# Swaps in an antibody Fv against an Amycolatopsis DUF2087 protein

The target is a DUF2087 domain-containing protein from Amycolatopsis.

Target sequence: MASPEALVSALADPERLMLFARICTSPDGLPIAEDRHTAKLAMRLVSAGIVTVDGDRYRAVPQAFRDSLAKPANDPLEALFSRGRLTAIPRPGKLRQALLVKLAEQFEPGRVYTEPEVRAKLAAIYEDHAALRRYLVDAGLLQRSNDGRAYGRPAEARSGLETDGRRTHV

Starting Fv, with heavy (H:) and light (L:) chains each numbered sequentially: VH: QVQLQQSGAELMKPGASVKISCKATGYSFIDYDIEWVKQRPGHGLEWIGEIDPENGNTNYNEKFKGKATFTADTSSNTAYMQLSSLTSEDSAVYYCARVGGIEPVPMKYWGQGTSVTVSS VL: DIKMTQSPSSMYASLGERVTITCKASQDISDKLSWFQQKPGKSPKTLIYRASNLVDGVPSRFSGSGSGQDYSLTISSLEYEDMGIYYCLQHSSSPSTFGSGTKLEIK

Here is the predicted structure of the unmutated complex.
């Protein structure tokens, strides 16, 4: 599925735009071009997904424009964000776990963060950053030192991947 | 608007090489071949060849193989023709041109020309 | 290579006169012929493509005709701005080849 930028780019040449218009106004499709210059322009439109080859004819694909504007609105994780900020923490369950995994990706595995650094990263996302931090620690996606001064993202999952001689970090 | 802007006039000595530029604006440079044409004073027009800027593929008139070399720089939207081993027969005005429309119209757009003078 | 024999090489004509310029190809070029005008100090300009099609913006007094090997450009009523050199070009076979040109002068 092409991005809106890709569709705009496909039409950003005056003669390629006119070719697309001719294809759109050809009710039975436009016969495939005999000359290689027109064929090259048409293939740019095909590659962008706004024209398709149907037998010996080009046909417009107007659905491509609507598809390019469809935010993944049925992606429930992305629906939680507005303007790059989290609007609410979902109830406990699968969606909350997915959110916490996504938020944990902001931390580099193996790097140690101070409490102010963790706070700054999470506060940029959500007003109640302390709740997010607590949920990340409770889920095992962030680890807190015994004195509470340092936080780290586990380099390895606690799924039993490496148990012989590996220690939980403090 | 499609525009082809060529480099300025060149005064050259025999045996030297010269490189002529053709800067394209107003359209998608990689989508259209650039053609080159020679015009000697009082002798009319000769087709030298063409280049596809997307992949660098060239098609030369056999008469000009070894004389002319085409290149294109997609970062600057500029086509180039290098003429090697210049002689007085290379003294001419050189044009770049582009096909137009979806009809198509051969050489609908022309550069302003570059005069090359080879003097001993 | 396809040779284009263009005639006449030069001509004088009066304002308002009908002018005809011819090109003969050494073989059938299947209407893949264009006509160009070059005014003094200017780049060539395409007038006619595919033997008989007028480029947008070219005055309707210009017309092209012919088929096979024999083609002509006609100016129905000559105007001062029509002075210059006229070339035909075939693009049926590589290399594309031009006629030798017709210099058109008024009076």
């Amino acid at each position: 599925m092409a991005s809106p930028e890709a569709l705009v780019s496909a039409l950003a040449d005056p003669e390629r735009l006119m070719l697309f218009a001719r294809i759109c106004t050809s009710p039975d499709g436009l016969p495939i071009a005999e000359d290689r210059h027109t064929a090259k322009l048409a293939m740019r439109l095909v590659s962008a997904g706004i024209v398709t080859v149907d037998g010996d004819r080009y046909r417009a694909v107007p659905q491509a424009f609507r598809d390019s504007l469809a935010k993944p609105a049925n992606d429930p994780l992305e629906a939680l964000f507005s303007r790059g900020r989290l609007t609410a923490i979902p109830r406990p369950g699968k969606l909350r776990q997915a959110l916490l995994v996504k938020l944990a990706e902001q931390f580099e595995p193996g790097r140690v963060y101070t409490e102010p650094e963790v706070r700054a990263k999470l506060a940029a996302i959500y007003e109640d950053h302390a709740a997010l931090r607590r949920y990340l620690v409770d889920a095992g996606l962030l680890q807190r030192s015994n004195d509470g001064r340092a936080y780290g993202r586990p380099a390895e999952a606690r799924s039993g991947l490496e148990t012989d001689g590996r220690r939980t970090h403090v | 608007q499609v525009q082809l802007q060529q480099s300025g006039a060149e005064l050259m000595k025999p045996g030297a090489s010269v490189k002529i530029s053709c800067k394209a604006t107003g359209y998608s440079f990689i989508d259209y071949d650039i053609e080159w044409v020679k015009q000697r004073p009082g002798h009319g027009l000769e087709w030298i060849g063409e280049i596809d800027p997307e992949n660098g593929n060239t098609n030369y008139n056999e008469k000009f193989k070894g004389k002319a070399t085409f290149t294109a720089d997609t970062s600057s939207n500029t086509a180039y023709m290098q003429l090697s081993s210049l002689t007085s027969e290379d003294s001419a005005v050189y044009y770049c041109a582009r096909v137009g429309g979806i009809e198509p119209v051969p050489m609908k757009y022309w550069g302003q020309g570059t005069s090359v003078t080879v003097s001993s | 290579d396809i040779k284009m024999t263009q005639s006449p090489s030069s001509m004088y004509a009066s304002l308002g006169e009908r002018v005809t310029i011819t090109c003969k190809a050494s073989q059938d070029i299947s209407d893949k012929l264009s006509w160009f005008q070059q005014k003094p100090g200017k780049s060539p300009k395409t007038l006619i493509y595919r033997a008989s099609n007028l480029v947008d913006g070219v005055p309707s007094r210009f017309s092209g005709s012919g088929s096979g090997q024999d083609y002509s450009l006609t100016i129905s009523s000559l105007e001062y701005e029509d002075m210059g050199i006229y070339y035909c070009l075939q693009h049926s076979s590589s290399p594309s080849t031009f006629g030798s040109g017709t210099k058109l002068e008024i009076k």

All structures here are modeled, so every binding effect is a prediction rather than a measurement.

## Trial 1: H:Tyr32→Lys/H:Ile102→Ser

Given these swaps, the model expects greatly improved binding over the starting design. In CDR-H1, H:Tyr32 hydrogen-bonds to Asp13 and Glu15 of the target (whose residues carry no prefix). Lysine forms salt bridges with both, plausibly a better match for two acids.

In CDR-H3, H:Ile102 rests against Leu19 and Arg22. The smaller serine keeps Leu19, adds Met18 and hydrogen-bonds to Arg22 through the backbone. L:Lys32 also picks up Glu34, while H:Ser28 loses Asp13. The credit can't be split between the swaps, and both enter the reference, the best design so far.

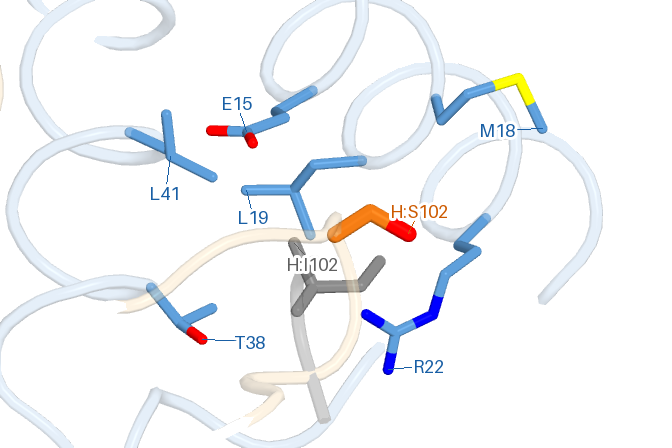
H:Ile102→Ser near Met18, Leu19 and Arg22, with the old side chain gray, the new one orange and target residues blue. These views use one predicted model apiece and draw its polar contacts as dashes; the text counts only contacts that most of the models share.

## Trial 2: H:Asp52→Trp/H:Tyr109→Arg

The modeling suggests that this pair greatly loosens binding versus the reference. H:Asp52, in CDR-H2, forms salt bridges with Arg36 and Lys40, while H:Tyr109 only grazes Glu15. The variant can't be placed reliably, so its contacts are unknown. Trading an acid for a bulky neutral ring beside two positive charges is the likelier problem. The reference stays.

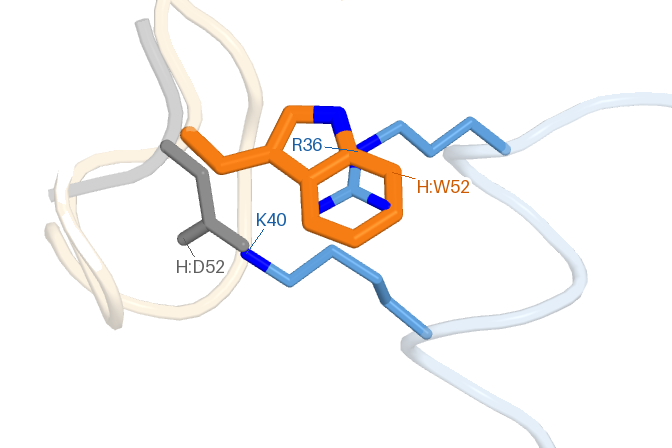
H:Asp52→Trp near Arg36 and Lys40, overlaid on the reference pose.

## Trial 3: H:Val99→Leu/H:Ser102→Gly

With these two CDR-H3 swaps, predicted affinity falls sharply. H:Val99 lies against His37 and H:Ser102 against Met18 and Leu19, but no dependable complex emerges for the variant. Leucine may fit poorly beside His37, or glycine may leave the loop too flexible. Neither is kept.

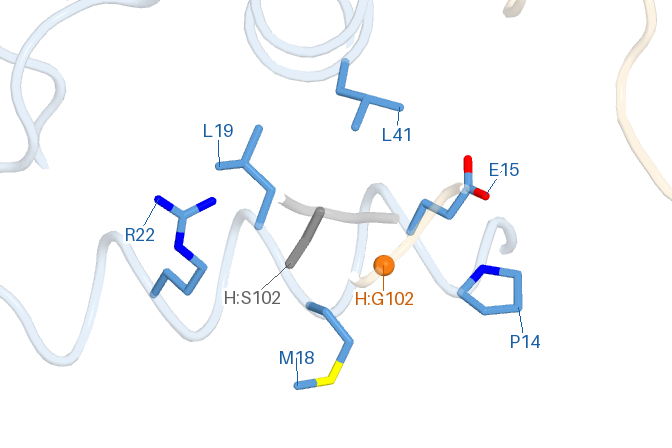
H:Ser102→Gly near Met18, Leu19 and Arg22, overlaid on the reference pose.

## Trial 4: H:Asp33→Gln/H:Glu103→Asp

Introduce this pair and you get an improvement in predicted binding. H:Asp33 forms salt bridges with Arg36 and Lys40. Glutamine gives those up, but stays against Arg36 and hydrogen-bonds to its backbone. Arg36 switches its salt bridge from H:Asp52 to H:Glu50, and H:Asp52 and H:Glu54 settle against Lys40.

Perhaps this corner already has enough acids, and removing one lets the rest pair up better. H:103 touches Arg22 as either residue, so the contacts say little about that swap. Both join the reference.

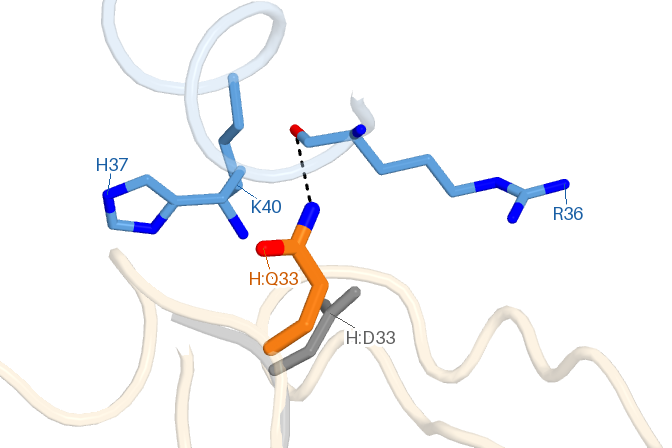
H:Asp33→Gln beside Arg36, His37 and Lys40.

## Trial 5: H:Val99→Asn/H:Pro104→Tyr

Given these swaps, the model expects improved binding. Asparagine keeps the contact H:Val99 makes with His37. H:Pro104 touches only Asp35, whereas the larger tyrosine reaches both Asp35 and His37. The backbone of H:Gly100 also gains a hydrogen bond to His37, so fuller enclosure of that histidine may explain the gain. This variant becomes the reference.

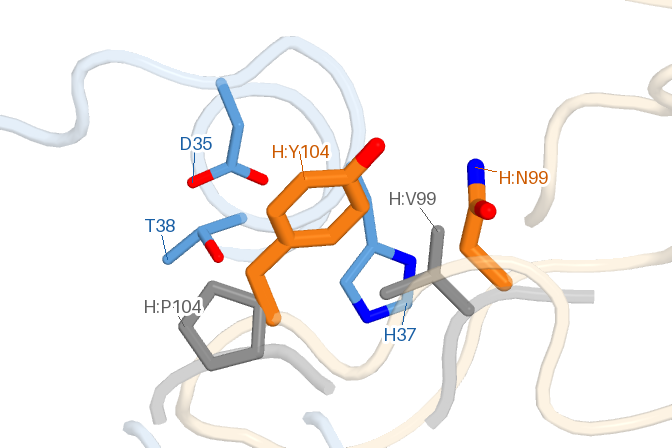
H:Val99→Asn/H:Pro104→Tyr around Asp35, His37 and Thr38.

## Trial 6: H:Lys32→His/H:Ser102→Phe

The model suggests that this pair binds far more loosely than the reference, and it finds no convincing pose. Histidine, being shorter and mostly neutral, is a poor substitute for the lysine bridging Asp13 and Glu15. Phenylalanine may also crowd the spot where serine meets Met18 and Leu19. Both are dropped.

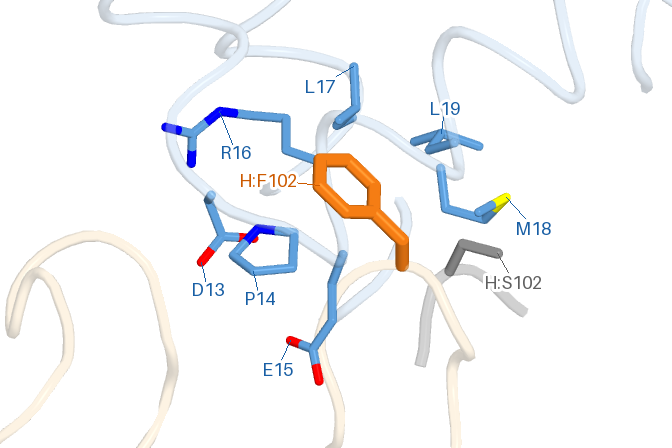
H:Ser102→Phe near Glu15, Met18 and Leu19, overlaid on the reference pose.

## Trial 7: H:Asn59→Arg/H:Gly101→Leu

With these swaps, predicted affinity drops steeply. H:Asn59, in CDR-H2, hydrogen-bonds to Arg36; arginine loses that bond and sets one positive charge beside another.

H:Gly101 makes backbone hydrogen bonds to Glu15 and His37. Leucine keeps only the first and presses against His37 and Leu41. Meanwhile H:Gln33 leaves Arg36 for His37, and H:Asn99 loses His37. The added bulk seems to disturb the neighbors, and the reference stands.

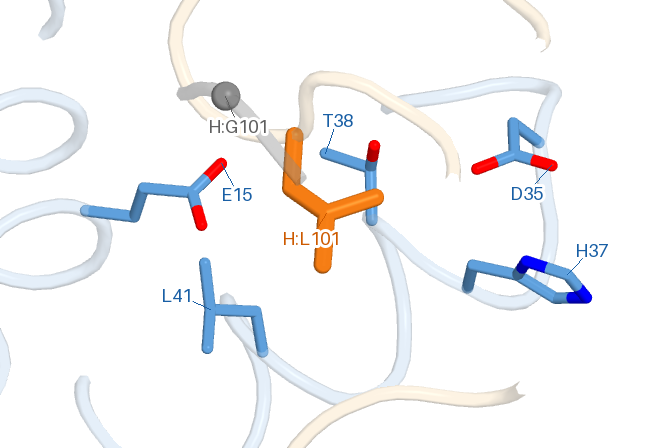
H:Gly101→Leu among Glu15, His37 and Leu41.

## Trial 8: H:Gln33→Asp/H:Asp103→Glu

Restore these two starting residues and you get a decline in predicted binding. H:Asp33 trades glutamine's hydrogen bond for salt bridges to Arg36 and Lys40, and H:Asp52 regains Arg36. However, H:Glu50 loses its bridge to Arg36 and H:Glu54 its bridge to Lys40. H:103 still touches Arg22. This mirrors trial 4 and supports the idea of competing acids. The reference is unchanged.

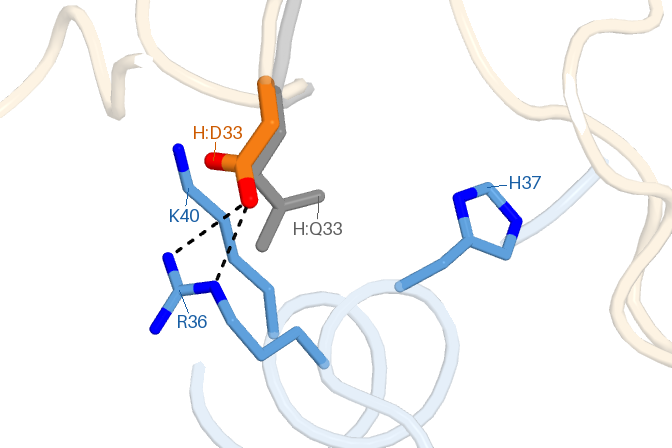
H:Gln33→Asp beside Arg36, His37 and Lys40.

## Trial 9: H:Arg98→Ala/H:Asp103→Asn

Given this pair, the model expects greatly diminished binding. H:Arg98, at the base of CDR-H3, forms a salt bridge with Glu15, while alanine makes no lasting contact. H:Lys32 also loses Asp13 and Leu41, and a new hydrogen bond from H:Tyr109 to Glu15 apparently can't compensate. H:Asn103 still touches Arg22, but without a complementary charge. Neither swap carries forward.

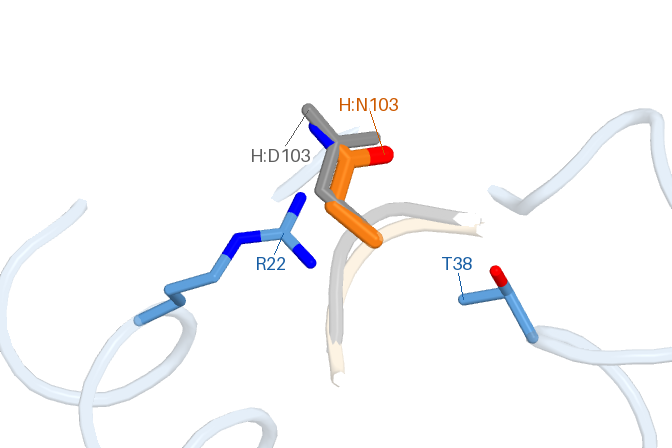
H:Asp103→Asn near Arg22 and Thr38.

## Trial 10: H:Gly100→Asn/H:Gly101→Arg

The modeling suggests that replacing both glycines greatly weakens binding, and it leaves the pose uncertain. In the reference, both hydrogen-bond to His37 through their backbones, and H:Gly101 also bonds to Glu15. Arginine might look like a good partner for Glu15, but such a close backbone approach probably leaves little room for side chains. The glycines stay.

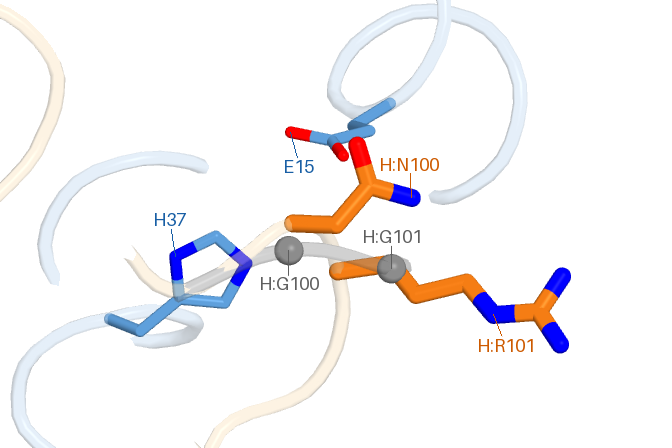
H:Gly100→Asn/H:Gly101→Arg near Glu15 and His37, overlaid on the reference pose.

## Trial 11: H:Arg98→Tyr/H:Gly101→Ser

With these swaps, computed affinity falls a long way, and no trustworthy complex forms. Both touch the binder's hold on Glu15. Tyrosine can't supply arginine's salt bridge, and serine may hinder the backbone bond that glycine makes. The reference is retained.

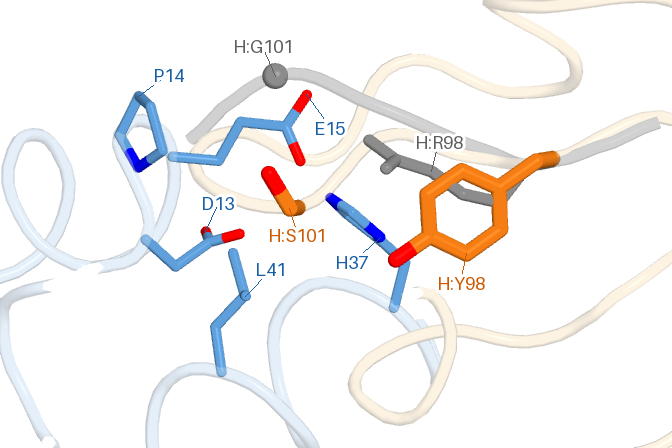
H:Arg98→Tyr/H:Gly101→Ser near Asp13, Glu15 and His37, overlaid on the reference pose.

## Trial 12: H:Asn99→Gln/H:Gly101→Val

Make these swaps and you get a large decline in predicted binding, with no reliable pose. Glutamine lengthens a side chain already lying against His37. Branched valine restricts the backbone where glycine bonds to Glu15 and His37. Either could upset the loop, and both are discarded.

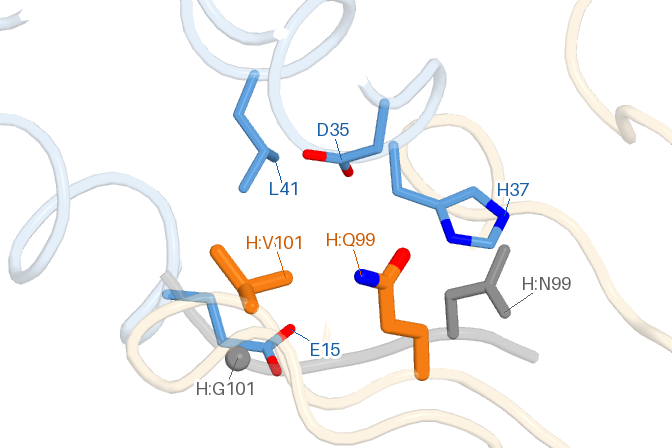
H:Asn99→Gln/H:Gly101→Val near Glu15, His37 and Leu41.

## Trial 13: H:Arg98→Glu/H:Asp103→Asn

Given this pair, the model expects much weaker binding and can't settle on a complex. Glutamate puts a negative charge where arginine pairs with Glu15, and asparagine removes the one beside Arg22. Trial 9 has the same H:Asn103 yet still yields a pose, which suggests the charge reversal adds disruption of its own. The reference holds.

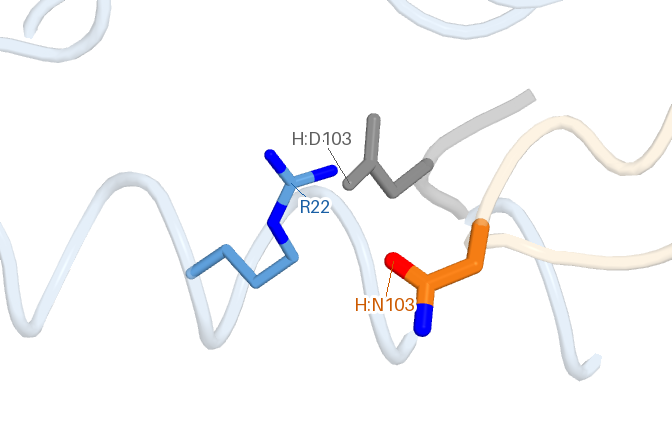
H:Asp103→Asn beside Arg22, overlaid on the reference pose.

## Trial 14: H:Arg98→His/H:Gly101→Ala

The model suggests that these swaps loosen binding greatly, leaving the placement unresolved. Histidine lacks the reach and steady charge that arginine offers Glu15. Alanine adds only a methyl group, but even that may be too much between Glu15 and His37. The pairing hides which matters more, and neither is adopted.

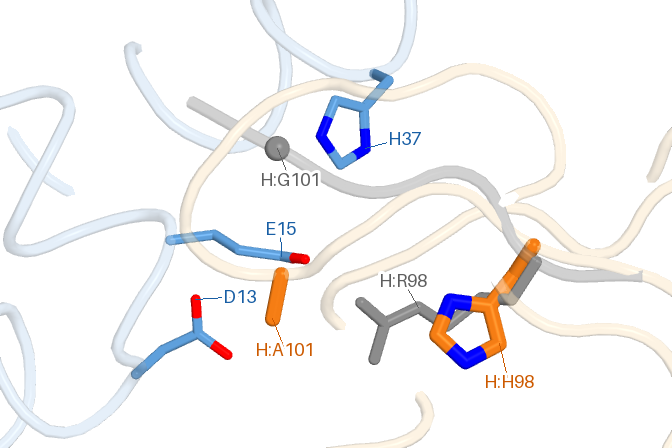
H:Arg98→His/H:Gly101→Ala near Asp13, Glu15 and His37, overlaid on the reference pose.

## Trial 15: H:Gly100→Asp/H:Tyr109→Leu

With this pair, predicted affinity falls heavily. H:Asp100 keeps glycine's backbone bond to His37 but pushes a carboxylate against Glu15, and H:Gly101 loses its bond to that residue. Leucine gives up the faint contact H:Tyr109 has there. H:Asp103 gains a salt bridge to Arg22, but repulsion at Glu15 probably outweighs it. The reference remains.

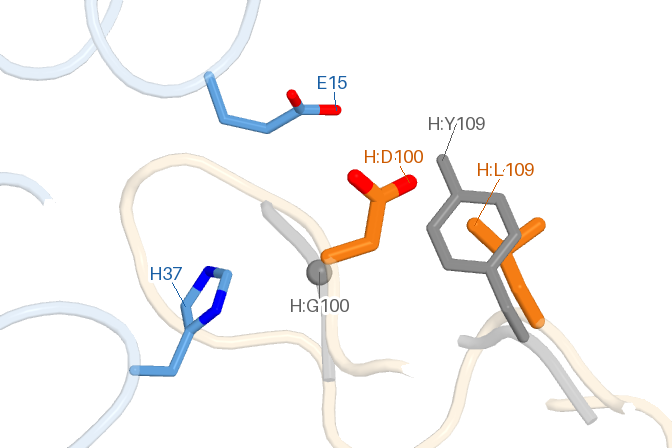
H:Gly100→Asp/H:Tyr109→Leu near Glu15 and His37.

## Trial 16: H:Asp52→Ser/H:Ser102→Asn

Introduce these swaps and you get a steep decline in predicted binding, without a credible pose. Serine can't maintain the salt bridge from H:Asp52 to Lys40. Asparagine is larger and more polar than H:Ser102, which may sit badly with hydrophobic Met18 and Leu19. Both are set aside.

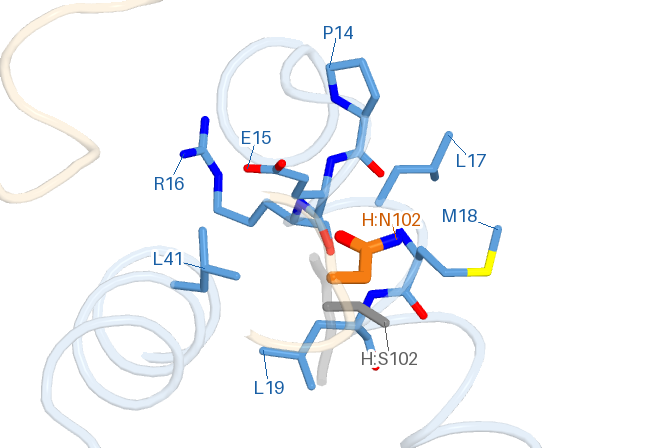
H:Ser102→Asn near Glu15, Met18 and Leu19, overlaid on the reference pose.

## Trial 17: H:Asn99→Gln/H:Tyr104→His

Given this pair, the model expects sharply diminished binding and offers no firm pose. Both original residues lie against His37, and H:Tyr104 covers Asp35 too. A longer amide and a smaller ring may spoil that fit, though no contacts are available to confirm it. The reference stays.

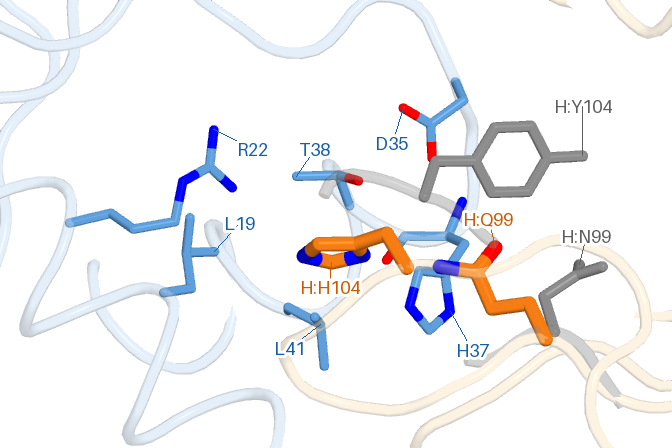
H:Asn99→Gln/H:Tyr104→His near Asp35 and His37, overlaid on the reference pose.

## The resulting design

The best design overall comes from trial 5 and carries H:Tyr32→Lys/H:Asp33→Gln/H:Val99→Asn/H:Ile102→Ser/H:Glu103→Asp/H:Pro104→Tyr. Its interface is modeled with confidence, and it is predicted to bind far better than the starting Fv.

Final sequence: VH: QVQLQQSGAELMKPGASVKISCKATGYSFIDKQIEWVKQRPGHGLEWIGEIDPENGNTNYNEKFKGKATFTADTSSNTAYMQLSSLTSEDSAVYYCARNGGSDYVPMKYWGQGTSVTVSS VL: DIKMTQSPSSMYASLGERVTITCKASQDISDKLSWFQQKPGKSPKTLIYRASNLVDGVPSRFSGSGSGQDYSLTISSLEYEDMGIYYCLQHSSSPSTFGSGTKLEIK

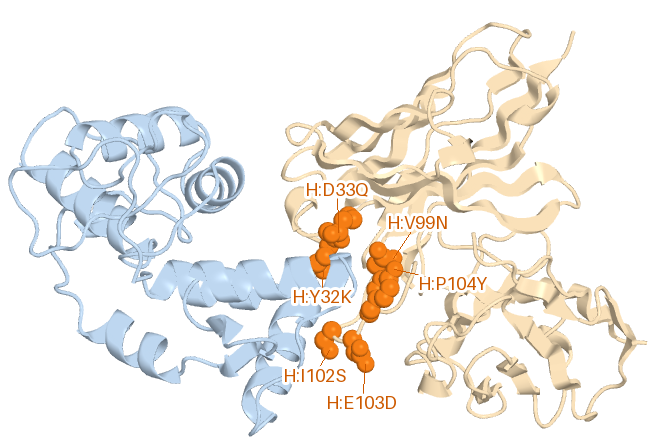
The whole final complex, with the target pale blue, the binder pale orange and side chains that differ from the start as orange spheres.

## What this target wants

Every swap comes in a pair, so preferences at single positions are inferences.

The predictions favor long, positive side chains facing the target's acids: H:Lys32 at Asp13 and Glu15, H:Arg98 at Glu15, and L:Lys32 at Glu34. The basic residues take acids in return, with H:Asp31 at Arg16 and Arg44, H:Glu50 at Arg36, and H:Asp52 and H:Glu54 at Lys40. Neutral amides at H:33 and H:59 complete the hold on Arg36.

In CDR-H3, they favor glycines at H:100 and H:101 for close backbone bonding, with H:Asn99 and the ring of H:Tyr104 against His37. A small serine at H:102 suits Met18 and Leu19, and aspartate at H:103 sits beside Arg22.

They argue against removing the charge at H:32, H:52 or H:98, adding any side chain at H:101, or crowding another acid in at H:33. They also disfavor an acid beside Glu15 or a base beside Arg36.